Q: The target is a group III truncated hemoglobin from Sphaerotilaceae: MTAAASSGRQADLHGEPTREAIAQLVQAFYEDIRAHPELGPVFGAVIGDHWSAHLERMVEFWCTVMLGTHSFKGNVFGKHMQIDGVRPAHFLSWLSLWRQHTTQRFDGLARERLQQTAAGIARNLYYGYFGVFPRFRYEGTAAIDVLPD

The starting design is a 68-residue minibinder: MSMQELIREAEEVLRRARSGKSSKAELKEIFDKLNDFWIESLAEGKPISEEFMKIFLEVNRELAELDQ

A model of the two together, with the target as the first chain:
Amino acid sequence: MTAAASSGRQADLHGEPTREAIAQLVQAFYEDIRAHPELGPVFGAVIGDHWSAHLERMVEFWCTVMLGTHSFKGNVFGKHMQIDGVRPAHFLSWLSLWRQHTTQRFDGLARERLQQTAAGIARNLYYGYFGVFPRFRYEGTAAIDVLPD
Amino acid sequence: MSMQELIREAEEVLRRARSGKSSKAELKEIFDKLNDFWIESLAEGKPISEEFMKIFLEVNRELAELDQ
Repeated sequence: MTAAASSGRQADLHGEPTREAIAQLVQAFYEDIRAHPELGPVFGAVIGDHWSAHLERMVEFWCTVMLGTHSFKGNVFGKHMQIDGVRPAHFLSWLSLWRQHTTQRFDGLARERLQQTAAGIARNLYYGYFGVFPRFRYEGTAAIDVLPD
Repeated sequence: MSMQELIREAEEVLRRARSGKSSKAELKEIFDKLNDFWIESLAEGKPISEEFMKIFLEVNRELAELDQ
């Protein structure tokens, strides 16, 4: 059973994140992105007034990746390549927010998988923008910095 | 399908597209295969090579140009 000492830890009996926990994570994460002084404008310029639909697509994406639901078939990579004004430092901010939310809500294998997967996504998207892979510095499985190159 | 086989298939489609011998449907089909492979690799924790990312990026650019 999930320990009751931290109501923010939402994993099933086997330590896998639940669909509900993923949805709550994604919602809280994107609320912080939207409010972020640098990330908010970058995402807002593309999303406009369609934040609810964007959130729904991201929940399905993360469920597909984490739980194998096969519910997402969209073009995450290509849609990101349409965003103007992305800078390398934005990936640090993005990963920092993800690390904060996943650390607060999960522990053990679920936390590690969520953080490793986000670092992998960030690595691939970074290549799409800049033509090179980032040199992330890690604390365990969490990318915490983008080393200069 | 292996990553190498998929890369080779995508290279062929791009070569044809650049010579004017490829349709938007053909580009979309290979994009769907690349995208599915990418998502599957993320789900399985498998690394994605630079060679894959190069071809994935190029296919995305070609499709974006066709969509205006």

Where do they meet?

A: Binder helices 2 and 3 cover a largely helical site. It offers nonpolar side chains such as Val65, Val76, Phe77 and Ile121, a loop carrying Gly74 and Asn75, and polar groups on Arg123, Asn124 and Tyr127. All structures and binding effects here are computed, and no binder has been made or tested. Each mutant is compared with the baseline, the best design so far.

Q: What do L42Y in helix 2 and N60H in helix 3 do?

A: They are predicted to improve binding and become the baseline. Leu42 packs only on target Ile121, whereas the larger Tyr42 also reaches Val65, Thr117 and Gly120 and hydrogen-bonds to Asn124. His60 gives up Asn60's hydrogen bond to target Asn75 but adds Gly78 and Met81 to its Phe77 contact. Broader packing by either ring could explain the gain.

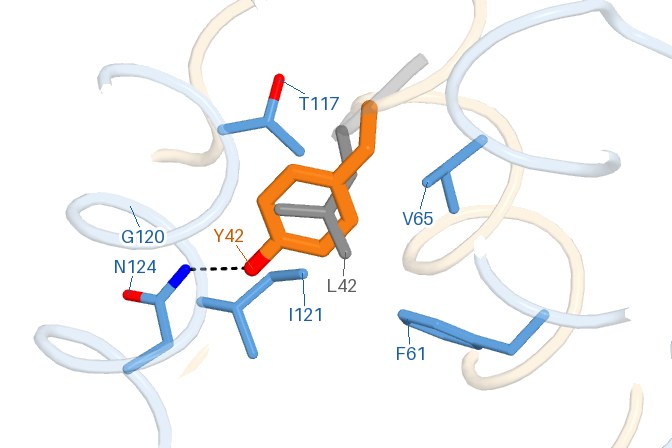
L42Y near target Val65, Thr117, Ile121 and Asn124, with the old side chain gray, the new one orange and target residues blue. Only one of the repeated predictions is pictured each time, with dashes for its possible hydrogen bonds; some don't hold up in repeat predictions, and the text doesn't count them.

Q: What about H60S?

A: A large predicted loss. Ser60 keeps target Phe77 and makes a backbone hydrogen bond with Asn75, but loses Gly78 and Met81. Serine is probably too short to cover this patch.

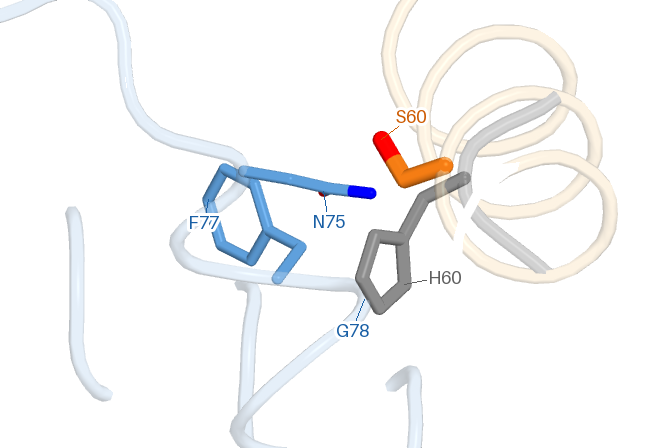
H60S by target Asn75, Phe77 and Gly78, with the old binder superimposed on the new pose.

Q: And A43V in helix 2, with F56Q and A64M in helix 3?

A: The trio is predicted to boost binding and is carried forward. Position 43 switches from target Val65 to target Thr64. Gln56 retains Phe56's packing on target Phe77, and its amide adds a hydrogen bond to Asn124. Binder position 64 has no stable contact before or after. Elsewhere, binder Phe31 gains Phe77 and Gly78. No single substitution can take the credit.

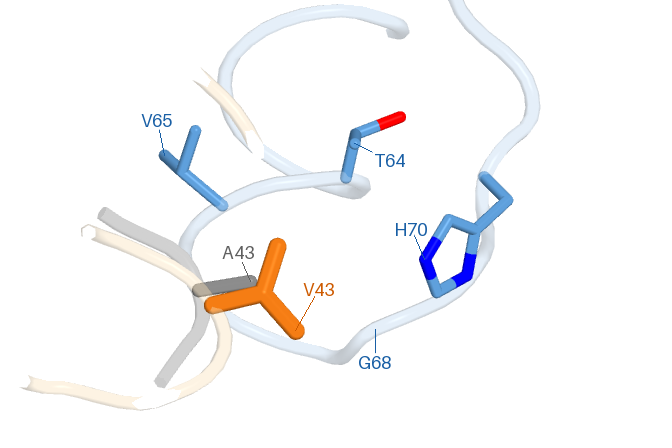
A43V beside target Thr64, Val65 and His70.

Q: How does W38F, in helix 2, fare?

A: It is predicted to impair binding severely. Trp38 spans target Val76, Phe77, Ile121, Asn124 and Leu125, while Phe38 keeps only Val76 and Asn124. The smaller ring seems a poor fit, and it also lacks tryptophan's hydrogen-bond donor.

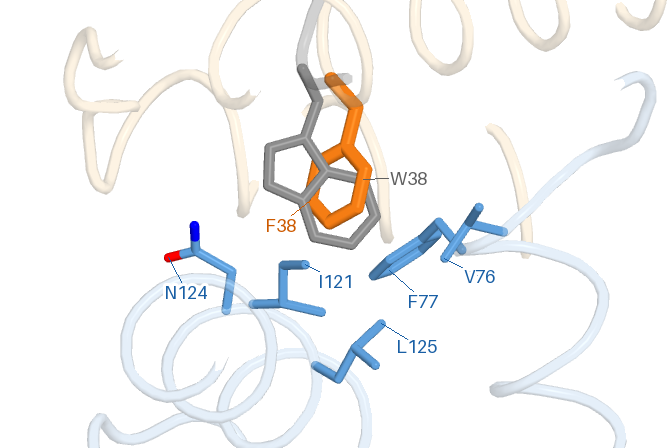
W38F among target Val76, Phe77, Ile121, Asn124 and Leu125.

Q: What follows from F31H and D32A in helix 2, plus M53F in helix 3?

A: A predicted loss. His31 trades Phe31's packing on target Asn75, Phe77 and Gly78 for a hydrogen bond to Asn75, and Ala32 cannot make Asp32's bond to that residue. Phe53 meets target Asn124 and Phe133 just as Met53 does. The lost packing is a plausible cause, though it is not isolated.

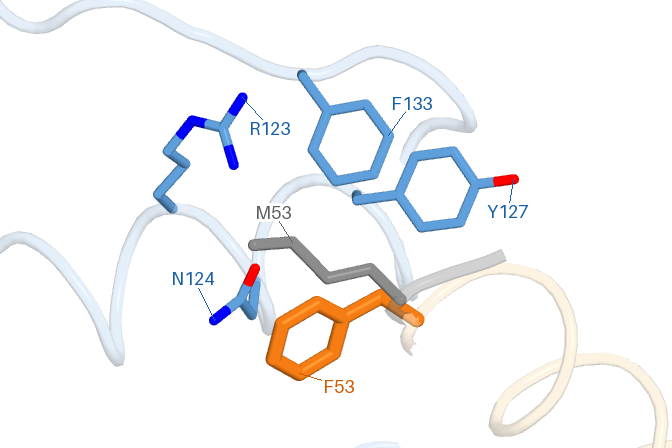
M53F next to target Asn124, Tyr127 and Phe133.

Q: What does S49N do in the loop between those helices?

A: It is predicted to diminish binding sharply. Neither residue has a lasting target contact, so direct contacts do not explain it. Binder Glu50 loses its salt bridge to target Arg123, perhaps because serine helps set the start of helix 3.

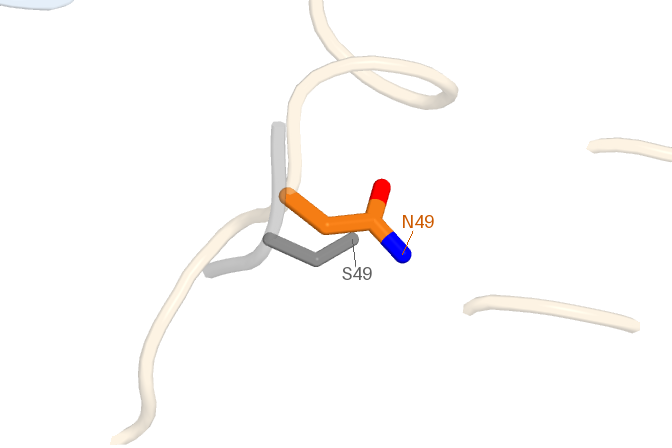
S49N, with no target residue near enough to draw.

Q: How about D32L with E50D, in helix 3?

A: Predicted binding is about the same, and the baseline stays. Leu32 packs on target Asn75 in place of a hydrogen bond, suggesting that bond is dispensable. Asp50 preserves Glu50's salt bridge to target Arg123 and its Phe133 contact, though it lies near the like-charged Asp149.

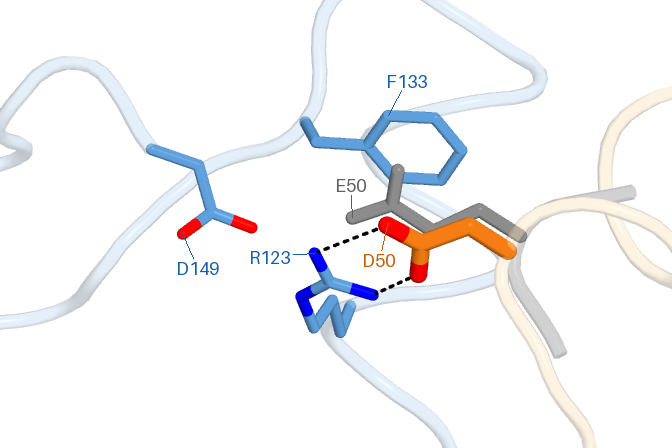
E50D with target Arg123, Phe133 and Asp149.

Q: What of D32Y, I48L in the loop, and K54D in helix 3?

A: Together they bring a large predicted loss. Tyr32 loses steady contact with the target, and position 48 only grazes it either way. Lys54 lies against target Tyr127 and Phe133; the shorter Asp54 hydrogen-bonds to Tyr127 but loses Phe133. Binder Phe31 also leaves Phe77 and Gly78, so several causes are possible.

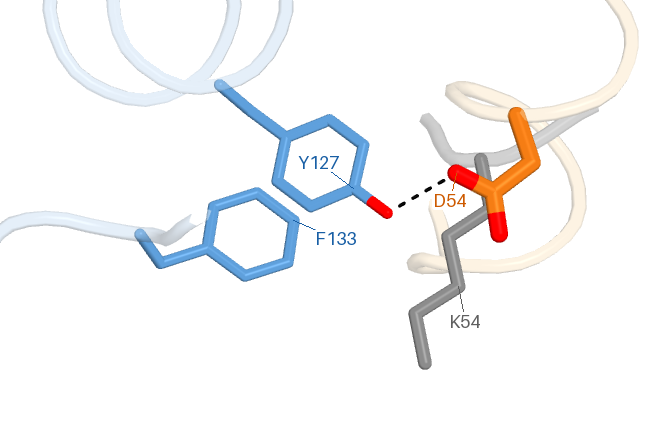
K54D beside target Tyr127 and Phe133.

Q: And E50L with L57E, both in helix 3?

A: They are predicted to impair binding greatly. No reliable pose emerges, so the new contacts are unknown. Leucine cannot form Glu50's salt bridge, and glutamate puts a charge where Leu57 packs on target Phe77, Tyr127 and Gly128. Burying that charge would probably be costly.

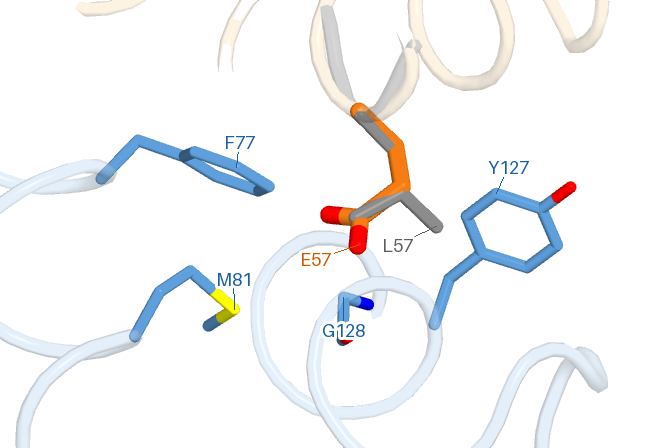
L57E overlaid on the baseline pose, near target Phe77, Met81, Tyr127 and Gly128.

Q: What happens with N35H, in helix 2?

A: The result is a steep predicted loss. Asn35 hydrogen-bonds to the target backbone at Gly74, Val76 and Phe77, and His35 keeps only the Val76 bond. Binder Phe31 loses Phe77 and Gly78 too, suggesting that the ring crowds this stretch of the target.

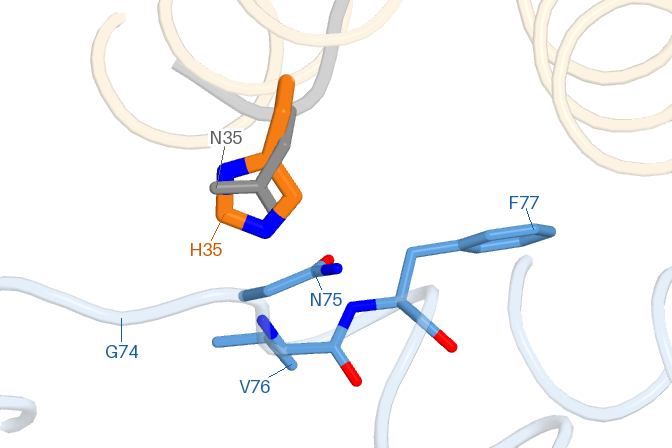
N35H against target Gly74, Asn75, Val76 and Phe77.

Q: What about D32E, Y42N and Q56R together?

A: They are predicted to diminish binding heavily, and the binder cannot be placed with confidence. Glu32 lengthens the side chain facing target Asn75. Asn42 is probably too small for Tyr42's patch from Val65 to Ile121, and Arg56 brings bulk and charge where Gln56 meets Phe77 and Asn124. Their shares cannot be separated.

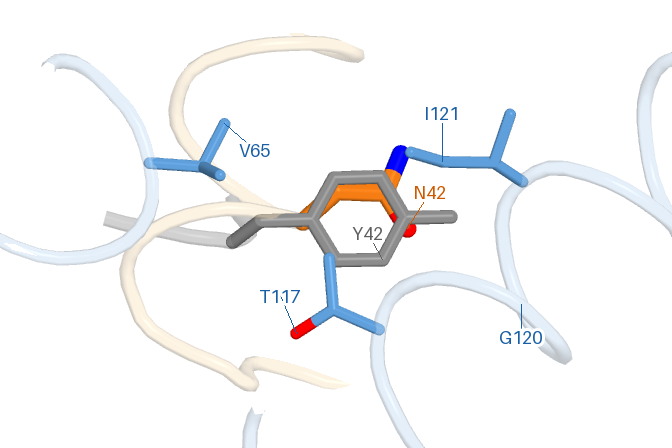
Y42N overlaid on the baseline pose, near target Val65, Thr117, Gly120 and Ile121.

Q: How does I39T, in helix 2, turn out?

A: As a large predicted loss. Ile39 packs on target Phe61 and Val76, whereas Thr39 merely brushes Gly74. A smaller, more polar side chain apparently serves this hydrophobic spot poorly, and binder Asn35 also loses backbone bonds to Gly74 and Val76.

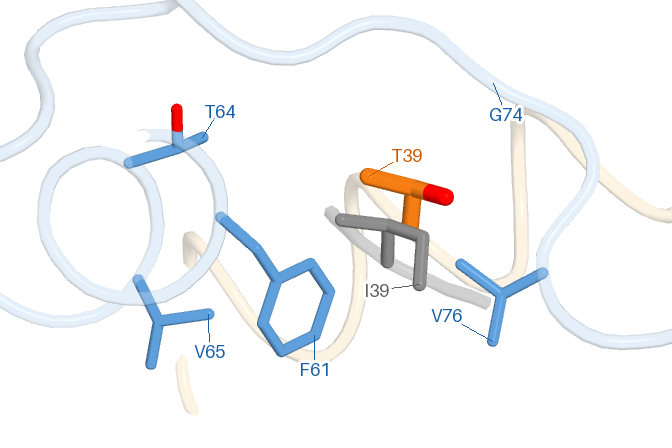
I39T near target Phe61, Val65, Gly74 and Val76.

Q: And N35R?

A: It is predicted to impair binding strongly. Arg35 still packs on target Asn75 but makes none of Asn35's backbone hydrogen bonds. As with histidine, binder Phe31 comes away from Phe77 and Gly78, again suggesting too much bulk.

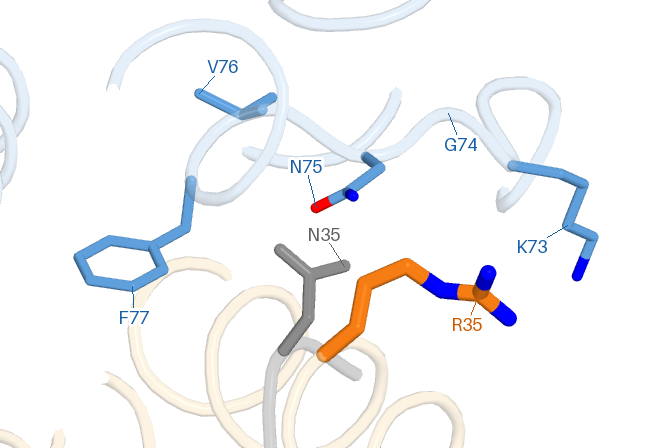
N35R along target Lys73 through Phe77.

Q: What does I48L do alone?

A: It gives a predicted gain and joins the baseline. Ile48 only skims target Asn124 and Leu48 has no steady contact, so the effect is probably indirect. Binder Trp38 gains packing on target Phe61 and a hydrogen bond to Asn124, and Val43 makes a backbone bond with Arg113, although Asn35 loses its bonds to Val76 and Phe77. The earlier loss involving I48L therefore points toward D32Y, K54D or the combination.

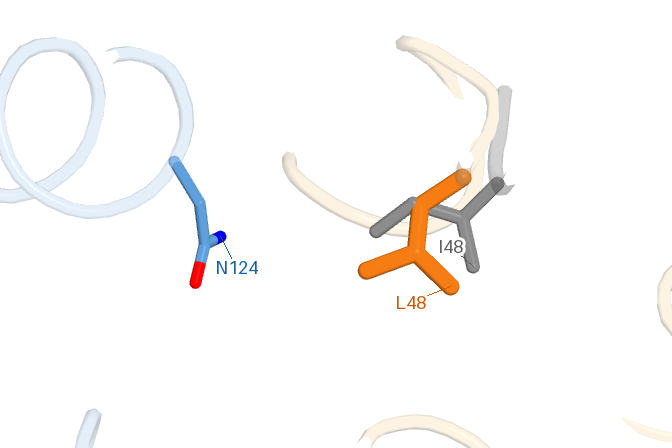
I48L near target Asn124.

Q: What about E12A in helix 1, N35A, and R61Q in helix 3?

A: Predicted binding is essentially unchanged, so they are not kept. Binder positions 12 and 61 have little or no target contact either way. Ala35 loses the hydrogen bond to target Gly74 but still packs on Asn75. Fitting the space may matter more here than hydrogen bonding.

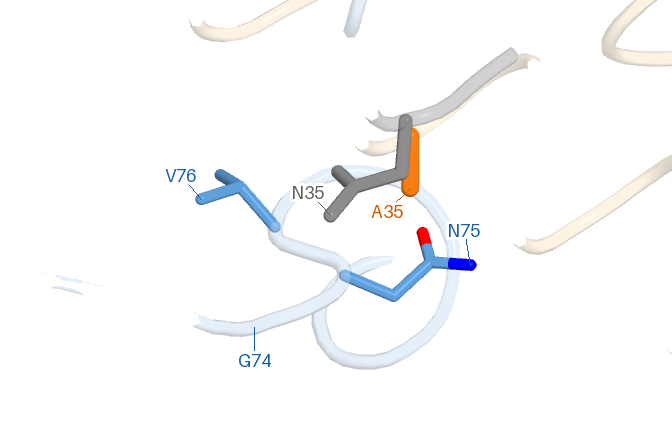
N35A beside target Gly74, Asn75 and Val76.

Q: And W38Q with E50Y?

A: The pair leaves predicted binding about level, and the baseline stands. Gln38 loses Trp38's packing on target Phe61, Val76 and Ile121 but keeps the hydrogen bond to Asn124, which a phenylalanine side chain cannot make. Tyr50 stays on target Phe133, shedding both the Arg123 salt bridge and the like-charge pairing with Asp149. The substitutions may offset each other, but neither tryptophan nor the salt bridge looks indispensable.

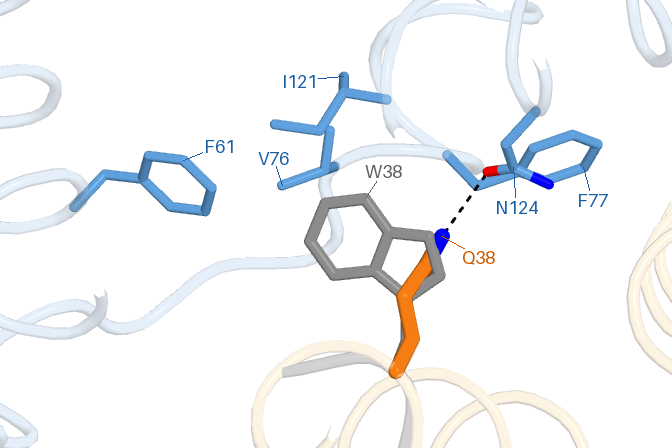
W38Q among target Phe61, Val76, Ile121 and Asn124.

Q: What comes of E50V, K54R and Q56R?

A: A major predicted loss, with no dependable pose. Val50 removes the charge facing target Arg123, Arg54 enlarges the group over Tyr127 and Phe133, and Arg56 replaces the amide at Asn124. Both mutants containing Q56R lack a convincing pose, which makes it a suspect, though it never appears alone.

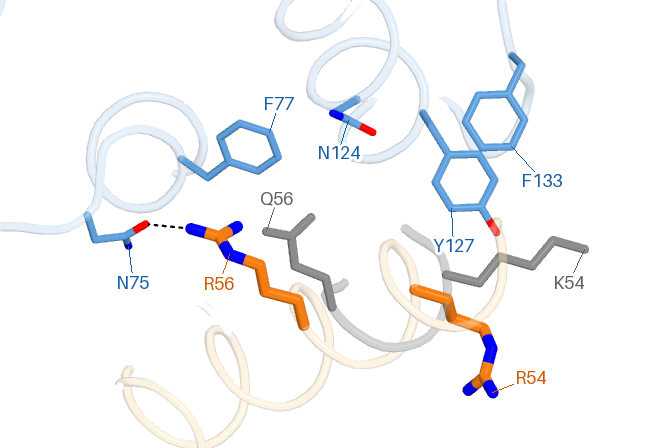
Q56R and K54R near target Phe77, Asn124, Tyr127 and Phe133.

Q: Which design comes out best?

A: The one combining L42Y, A43V, I48L, F56Q, N60H and A64M. It has a confidently modelled interface and a large predicted gain over the start: MSMQELIREAEEVLRRARSGKSSKAELKEIFDKLNDFWIESYVEGKPLSEEFMKIQLEVHRELMELDQ

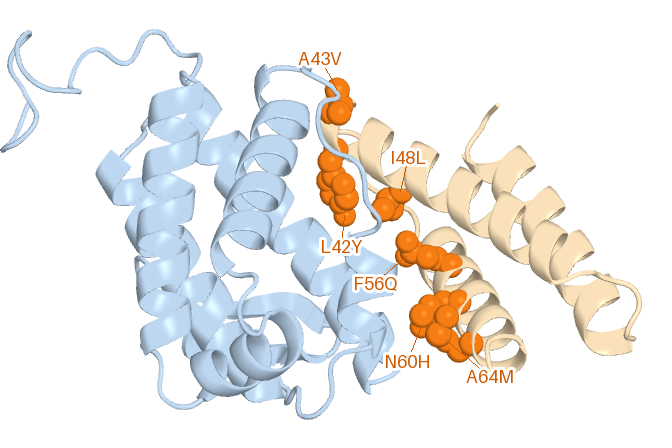
The final complex, with the target pale blue, the binder pale orange and side chains that differ from the start as orange spheres.

Q: What does this target want from a binder?

A: On helix 2, the predictions favor a large aromatic at 42 against target Val65, Thr117 and Ile121, hydrophobic isoleucine at 39, and phenylalanine at 31 over Phe77 and Gly78. Position 38 suits tryptophan, or possibly glutamine, both able to hydrogen-bond to target Asn124. Position 35 should stay compact.

On helix 3, they favor histidine at 60, leucine at 57 and glutamine at 56 around target Phe77, with Met53 and Lys54 against target Phe133. Position 50 accepts acids or tyrosine, and the preceding loop does best with Leu48 and Ser49.

They disfavor histidine or arginine at 35, phenylalanine at 38, threonine at 39, asparagine at 49 and serine at 60. Asparagine at 42, aspartate at 54, arginine at 56 and glutamate at 57 also look risky, though that evidence comes only from combined substitutions.